# Side-chain changes in a minibinder against a DUF4440 protein

The starting design was an 88-residue minibinder that laid its β-sheet against a DUF4440 domain-containing protein from Flavobacteriaceae.

Target sequence: MVSFTTLSFGQVSNETDKKLIKNLVIESFDEIWSKLSSKNIDKYYTKDFLLLENGEVWTNDSIAKYLNKAVLEKPNPTRINTIEIIEIKVANKTAWVAYHNYATFSIDTKIVYKAHWLESATAILTDKGWKLEMLHSTPIKNE

Starting design: MMLKVNLSEEEIKELFELKERMKLKTEKAREDMRKFVRRIASRYVDDEDLEDEDRISLEFKHDGHEYLFIFAKNEDGDWKARIIKNPR

Folding the sequences together gives this model.
């Protein structure tokens, strides 16, 4: 009777991976985009990561360049993200995740801008853990 | 205060020119920007609501992009201006 142990182990591993993927998405936005910091790009993104947004393709180098400039400009709004998962699918060492990304931008605790994107990302399991490989973002207008 | 505004092509051009002049750090550049911002905001709120305002943000669209303009007094009492294209 091998099926009991196999089913139990496989389901626990899958649920654990889904939690890791969710946290990967949340932490990547907190540590990179909310902090305007390029220091942790390698922790969350693969070396060949691509961001597809507003009809453009961004690489880790172009993201770092943007963040390094943006962190120096004033006034600089505080960004807070809220991620709402739609679906996570994990297969072997790959995954994709679909989610709503909401952000507020504030100065002196007053909101000056609200954003909402519908996003999807792919991830791969590396020897250093799960990393995002590609992210596609579509802004949702007139909310 | 935060306002969603519609700006004409001439007004957008004027805003970017005024933002560029703000780099000179002259009182005239700051006052011209203050006058511009008050002129736009007065379309949406009463003048009395503007009198003591030390932070005005304008959200507008241009050429398929979202823009956030922030005009705010800092701790030293100096007005600072920033334009953010497609806030992220």

All complexes described here were modeled, and the binding outcomes are predictions drawn from them, not measurements.

Binder residues M2, S57, E59 and L68 covered V112 and Y113 on a target strand, with binder R55 beside target I107. Binder I70, R82 and I84 met the target loop running from E73 to P77, while the binder's terminal R88 reached target W33 and E53.

## K61E

K61, on the binder's second strand, had no lasting contact with the target. With glutamate there, predicted binding was essentially unchanged. E61 formed a salt bridge with target K141, but binder L68 lost touch with target V112, and the change was not kept.

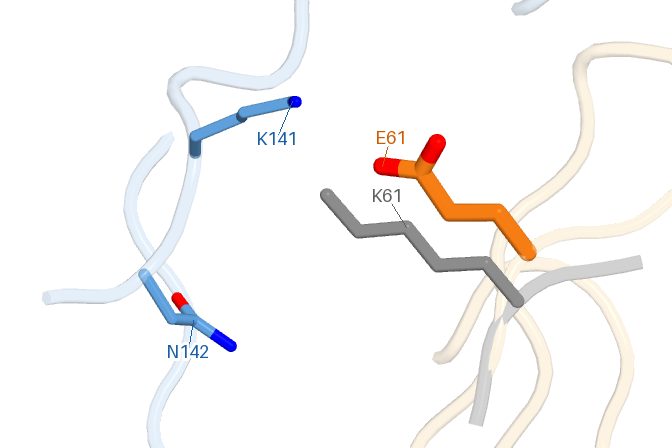
K61E near target K141 and N142, with the old side chain in gray, the new one in orange and target residues in blue. Here and below, any dashes link polar atoms that lie close in one sampled model; the text follows the consensus of the predictions, so the two can differ.

## R82E

R82, on the binder's fourth strand, lay against target E73, K74 and P75, forming a salt bridge with E73 and hydrogen bonds to N76 and the P75 backbone. The glutamate candidate was predicted to bind far worse and could not be placed reliably. Charge reversal probably removed those bonds and repelled E73.

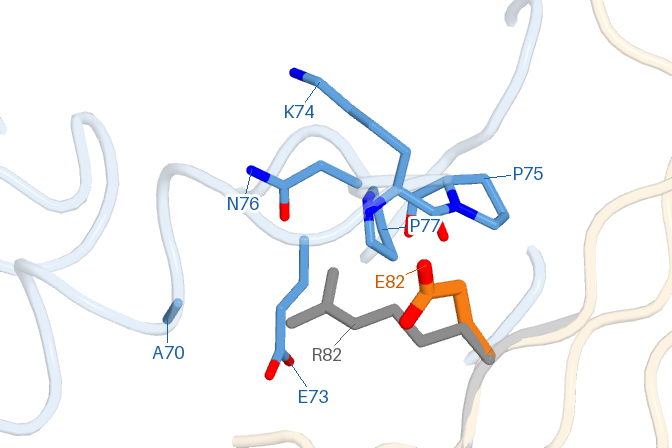
R82E laid onto the earlier design's pose, beside target E73 to P77.

## I84Y

Further along that strand, tyrosine replaced I84, which rested on target P77. The change was predicted to be severely damaging. No dependable arrangement emerged, so it is only an inference that the larger ring crowded the target loop.

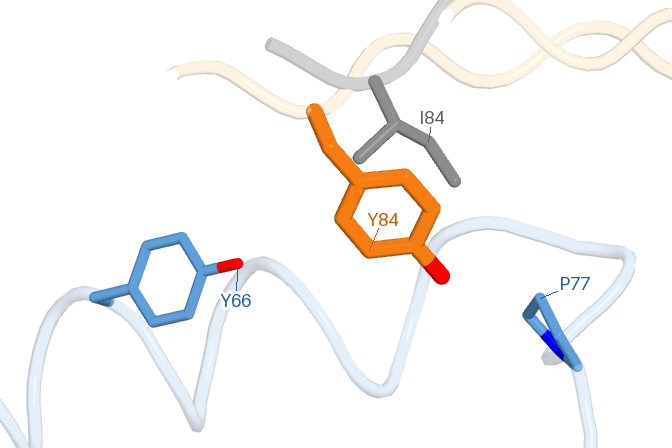
I84Y with target Y66 and P77.

## R82L

This candidate put leucine in place of the binder arginine that bonded to target E73, P75 and N76. Predicted binding was weaker, and the binder's position was uncertain. Leucine offers hydrocarbon surface but neither charge nor side-chain hydrogen bonds, suggesting that packing alone was insufficient here.

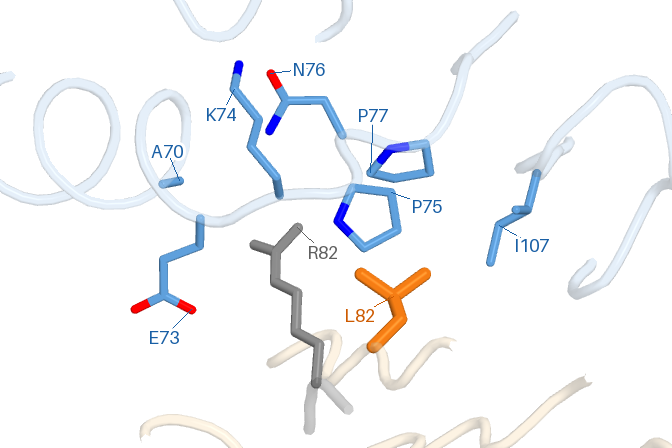
R82L with target E73 to P77 and I107.

## M22R

M22, in the binder's first helix, made no consistent target contact. Arginine was predicted to be tolerated, without advantage, and likewise found no partner. Elsewhere, binder R55 gained packing while L68 and P87 lost some. The starting design remained the best design so far.

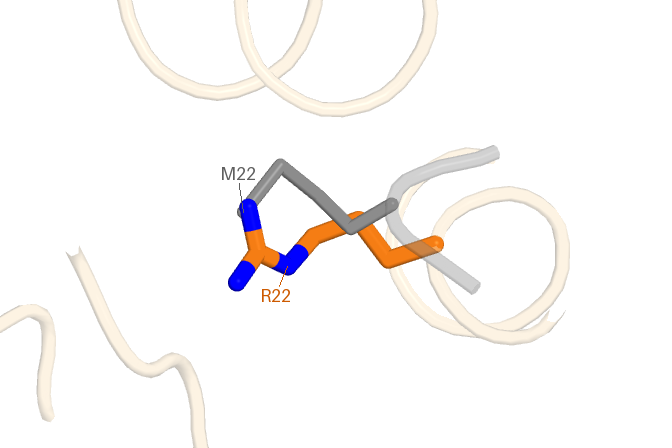
M22R, with no target residue near enough to draw.

## R82Y

Tyrosine was substituted for binder R82, which ran alongside target E73, K74 and P75. The change was expected to hurt, and the modeled placement was unreliable. Tyrosine can donate a hydrogen bond, but its rigid, neutral ring was presumably a poor substitute for a flexible cation.

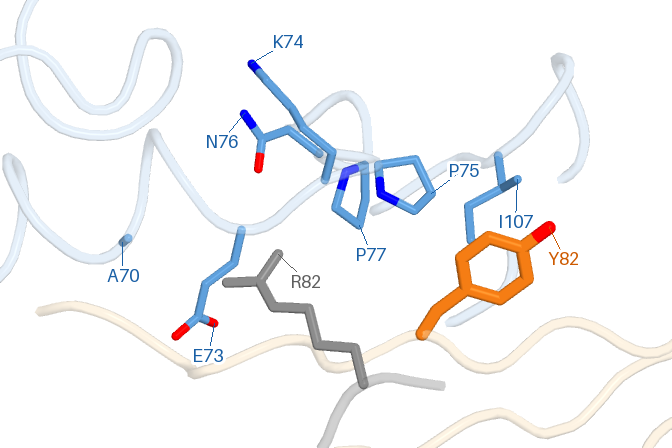
R82Y with target E73 to P77 and I107.

## R55A

R55, on the binder's second strand, touched target I107 and paired with D108, but also sat near the positive K110. Trimming it to alanine was predicted to be advantageous, and the change was carried forward. A55 only grazed target V112, while binder M2, A72 and R88 gained contacts with target Y113, P75 and W58, respectively. Relief of repulsion or crowding may have let the sheet settle, outweighing the loss of the salt bridge and some other contacts.

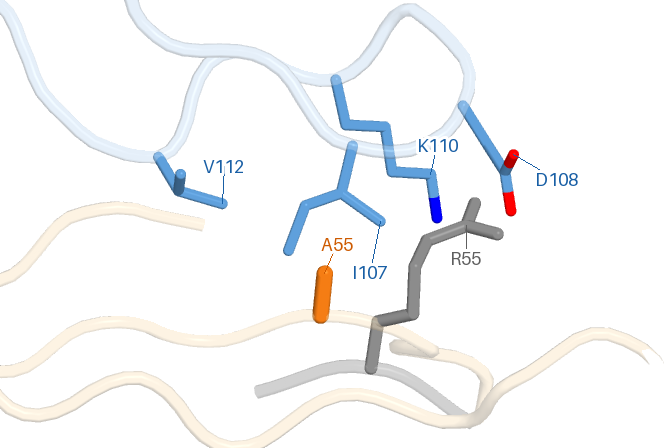
R55A with target I107, D108, K110 and V112.

## R88Q

In the best design so far, terminal R88 lay against target W33, W58 and Y66 and formed a salt bridge with target E53. The glutamine candidate was predicted to bind worse. Q88 retained only the W33 contact and a backbone hydrogen bond to target R79. This aromatic, acidic site probably favored arginine, whose flat, charged end can both stack on rings and pair with carboxylates.

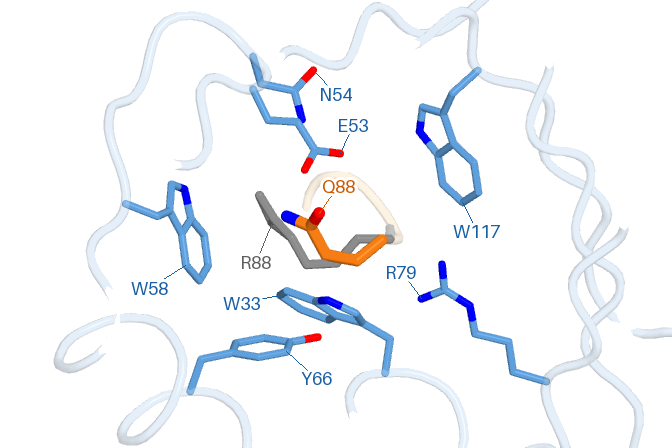
R88Q with target W33, E53, W58, Y66 and R79.

## R82K

Binder R82 now touched target E73, K74 and P75 and hydrogen-bonded to the P75 backbone. Lysine left predicted binding about level and was not adopted. K82 kept the packing and bonded to target N76 and the backbones of E73 and P75, while binder K19 paired with E73. Set against glutamate, leucine and tyrosine, this suggested that the loop needed a long, positive hydrogen-bond donor.

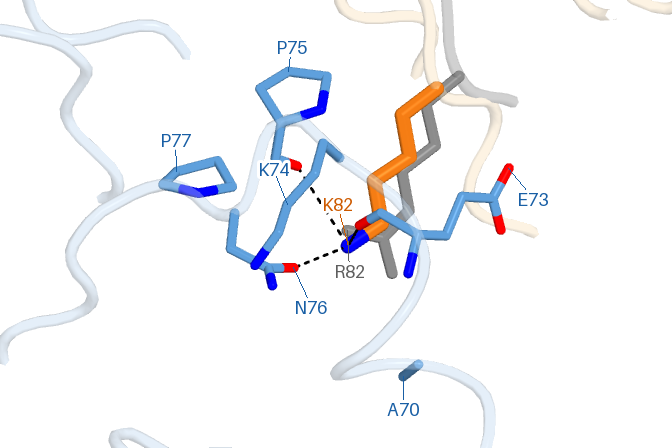
R82K with target A70 and E73 to P77.

## S57V

S57, on the binder's second strand, touched target V112 and hydrogen-bonded to its backbone. With valine, predicted binding was far weaker, and no trustworthy placement was found. Loss of the hydroxyl and the addition of a branched side chain in a tight space were both plausible causes.

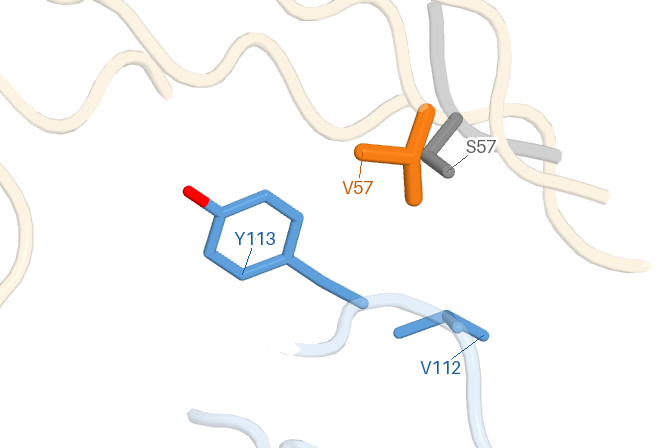
S57V with target V112 and Y113.

## K80E

K80, on the binder's fourth strand, just brushed target K74 and P75. Reversing its charge was expected to help, and E80 joined A55 in the best design so far. The glutamate settled against K74. No salt bridge appeared, but an acid probably suited that positive neighbor better than another lysine did.

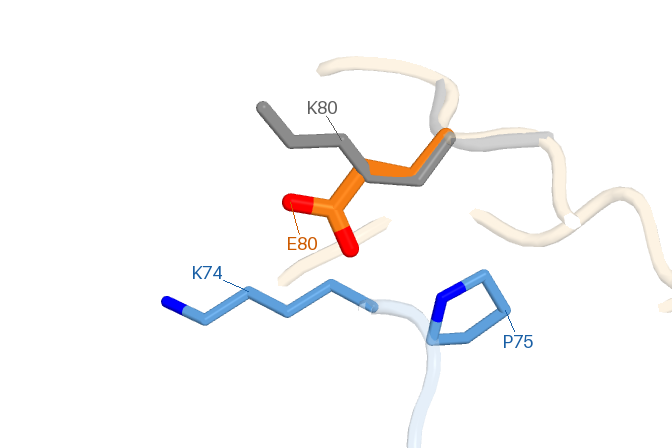
K80E with target K74 and P75.

## K61E alongside A55 and E80

Binder K61 now lay near the like charge of target K141. Glutamate was again predicted to make little difference, so lysine stayed. E61 held no persistent contact, which suggested that charge at this position mattered little.

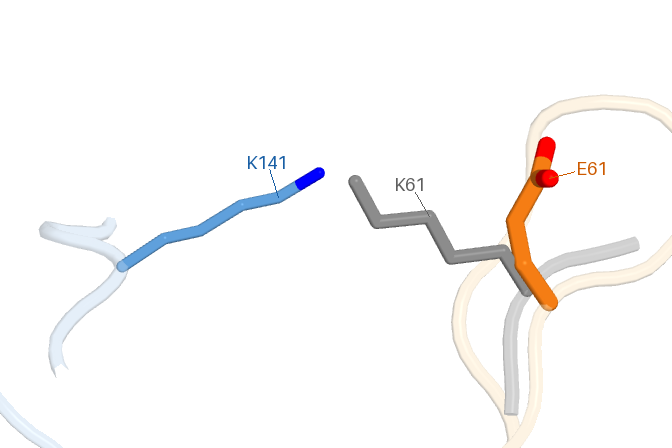
K61E with target K141.

## A55V

Valine replaced binder A55, which had only skimmed target V112. This candidate was predicted to bind better and became the best design so far. V55 reached target I107 and K110, although binder M2 lost contact with target I111. A compact, uncharged side chain apparently restored packing without bringing back arginine's length or its repulsion of K110.

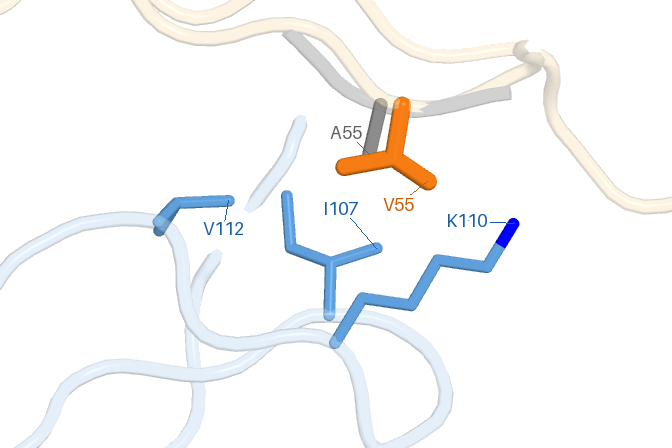
A55V with target I107, K110 and V112.

## E59I

E59, on the binder's second strand, leaned on target Y113. Predicted binding was stronger with isoleucine, which was kept. I59 touched the same ring, and a salt bridge between binder D54 and target K110 disappeared. The gain likely came from covering an aromatic surface with hydrocarbon instead of a carboxylate, which is costly to shield from water.

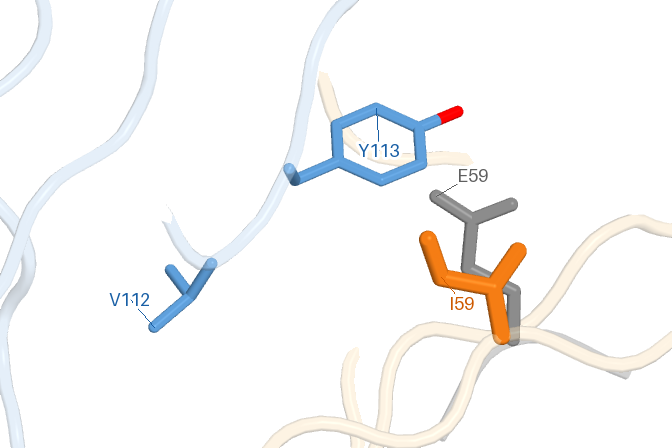
E59I with target V112 and Y113.

## S57V alongside V55, I59 and E80

Now flanked by hydrophobic residues, binder S57 still touched target V112 and bonded to its backbone. Valine was predicted to be highly damaging here too. V57 preserved the contact but not the hydrogen bond, and binder M2, V55 and A72 lost their respective contacts with target Y113, K110 and I107. The small, polar serine may have held the two proteins in close register.

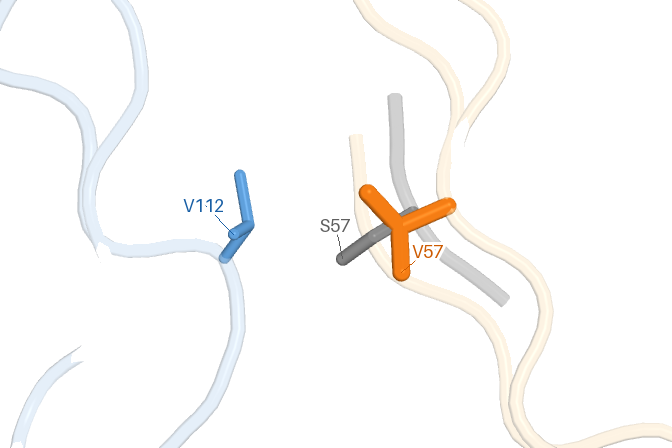
S57V with target V112.

## E53D

The binder's own E53, in a loop, formed a salt bridge with target K110. Shortening it to aspartate was predicted to be neutral, and glutamate was retained. D53 made no stable contact and binder V55 slipped off K110, but binder D54 took over the salt bridge, perhaps compensating.

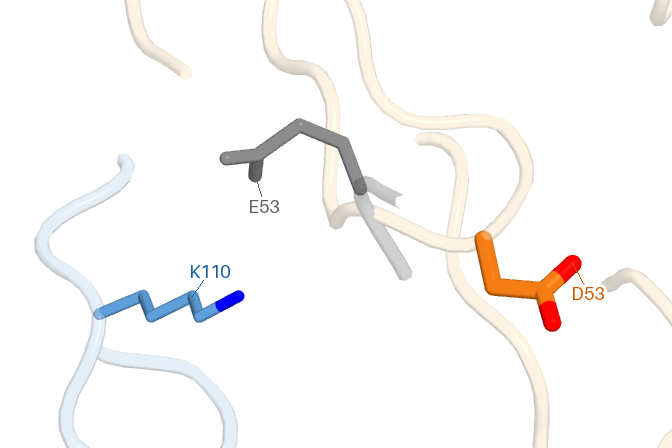
Binder E53D with target K110.

## E31K

E31, in the binder's second helix, had no regular partner on the target. The lysine candidate was predicted to bind about as well and was not taken forward. K31 also made no steady contact, consistent with a position outside the interface.

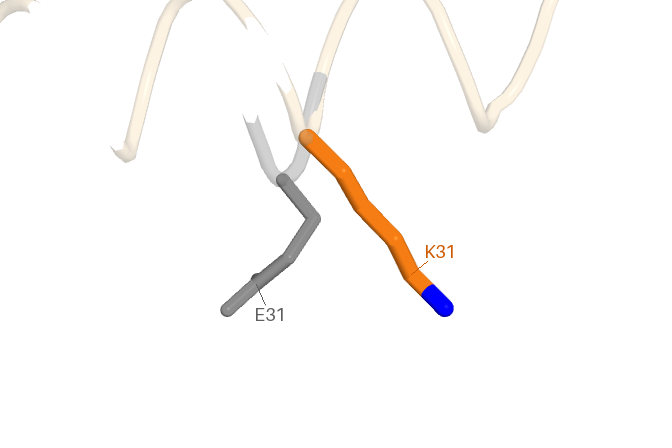
E31K, with no target residue near enough to draw.

## R55V, E59I and K80E together

The best design overall combined R55V, reached by way of alanine, with E59I and K80E. It was predicted to bind far better than the starting design, and its interface was modeled with confidence.

Final design: MMLKVNLSEEEIKELFELKERMKLKTEKAREDMRKFVRRIASRYVDDEDLEDEDVISLIFKHDGHEYLFIFAKNEDGDWEARIIKNPR

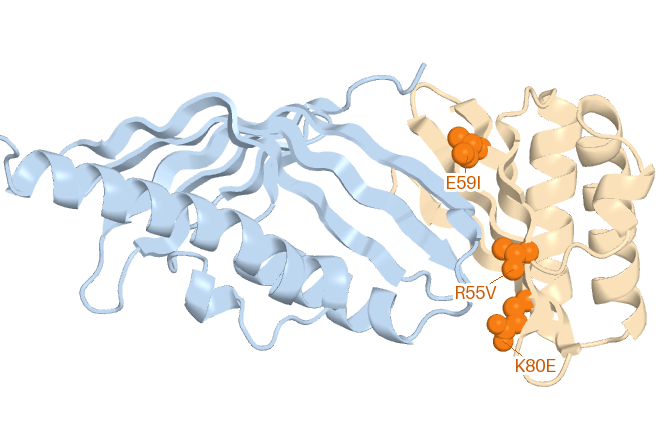
The whole final complex, with the target in pale blue, the binder in pale orange and the side chains that differ from the start as orange spheres.

The predictions favored a binder with three polar anchors: serine at 57 for the backbone of target V112, arginine or lysine at 82 for the target loop around P75, and arginine at 88 among target W33, W58, Y66, E53 and E56. Around these, they preferred valine at 55 against target I107 and K110, isoleucine at 59 on target Y113, and glutamate at 80 beside target K74.

They disfavored valine at binder position 57, tyrosine in place of isoleucine at 84, and loss of the positive charge at 82 or 88. Positive side chains at 55 and 80, each near a target lysine, were also better avoided. Changing the charge at binder positions 22, 31 and 61, which had little steady contact with the target, brought no predicted benefit.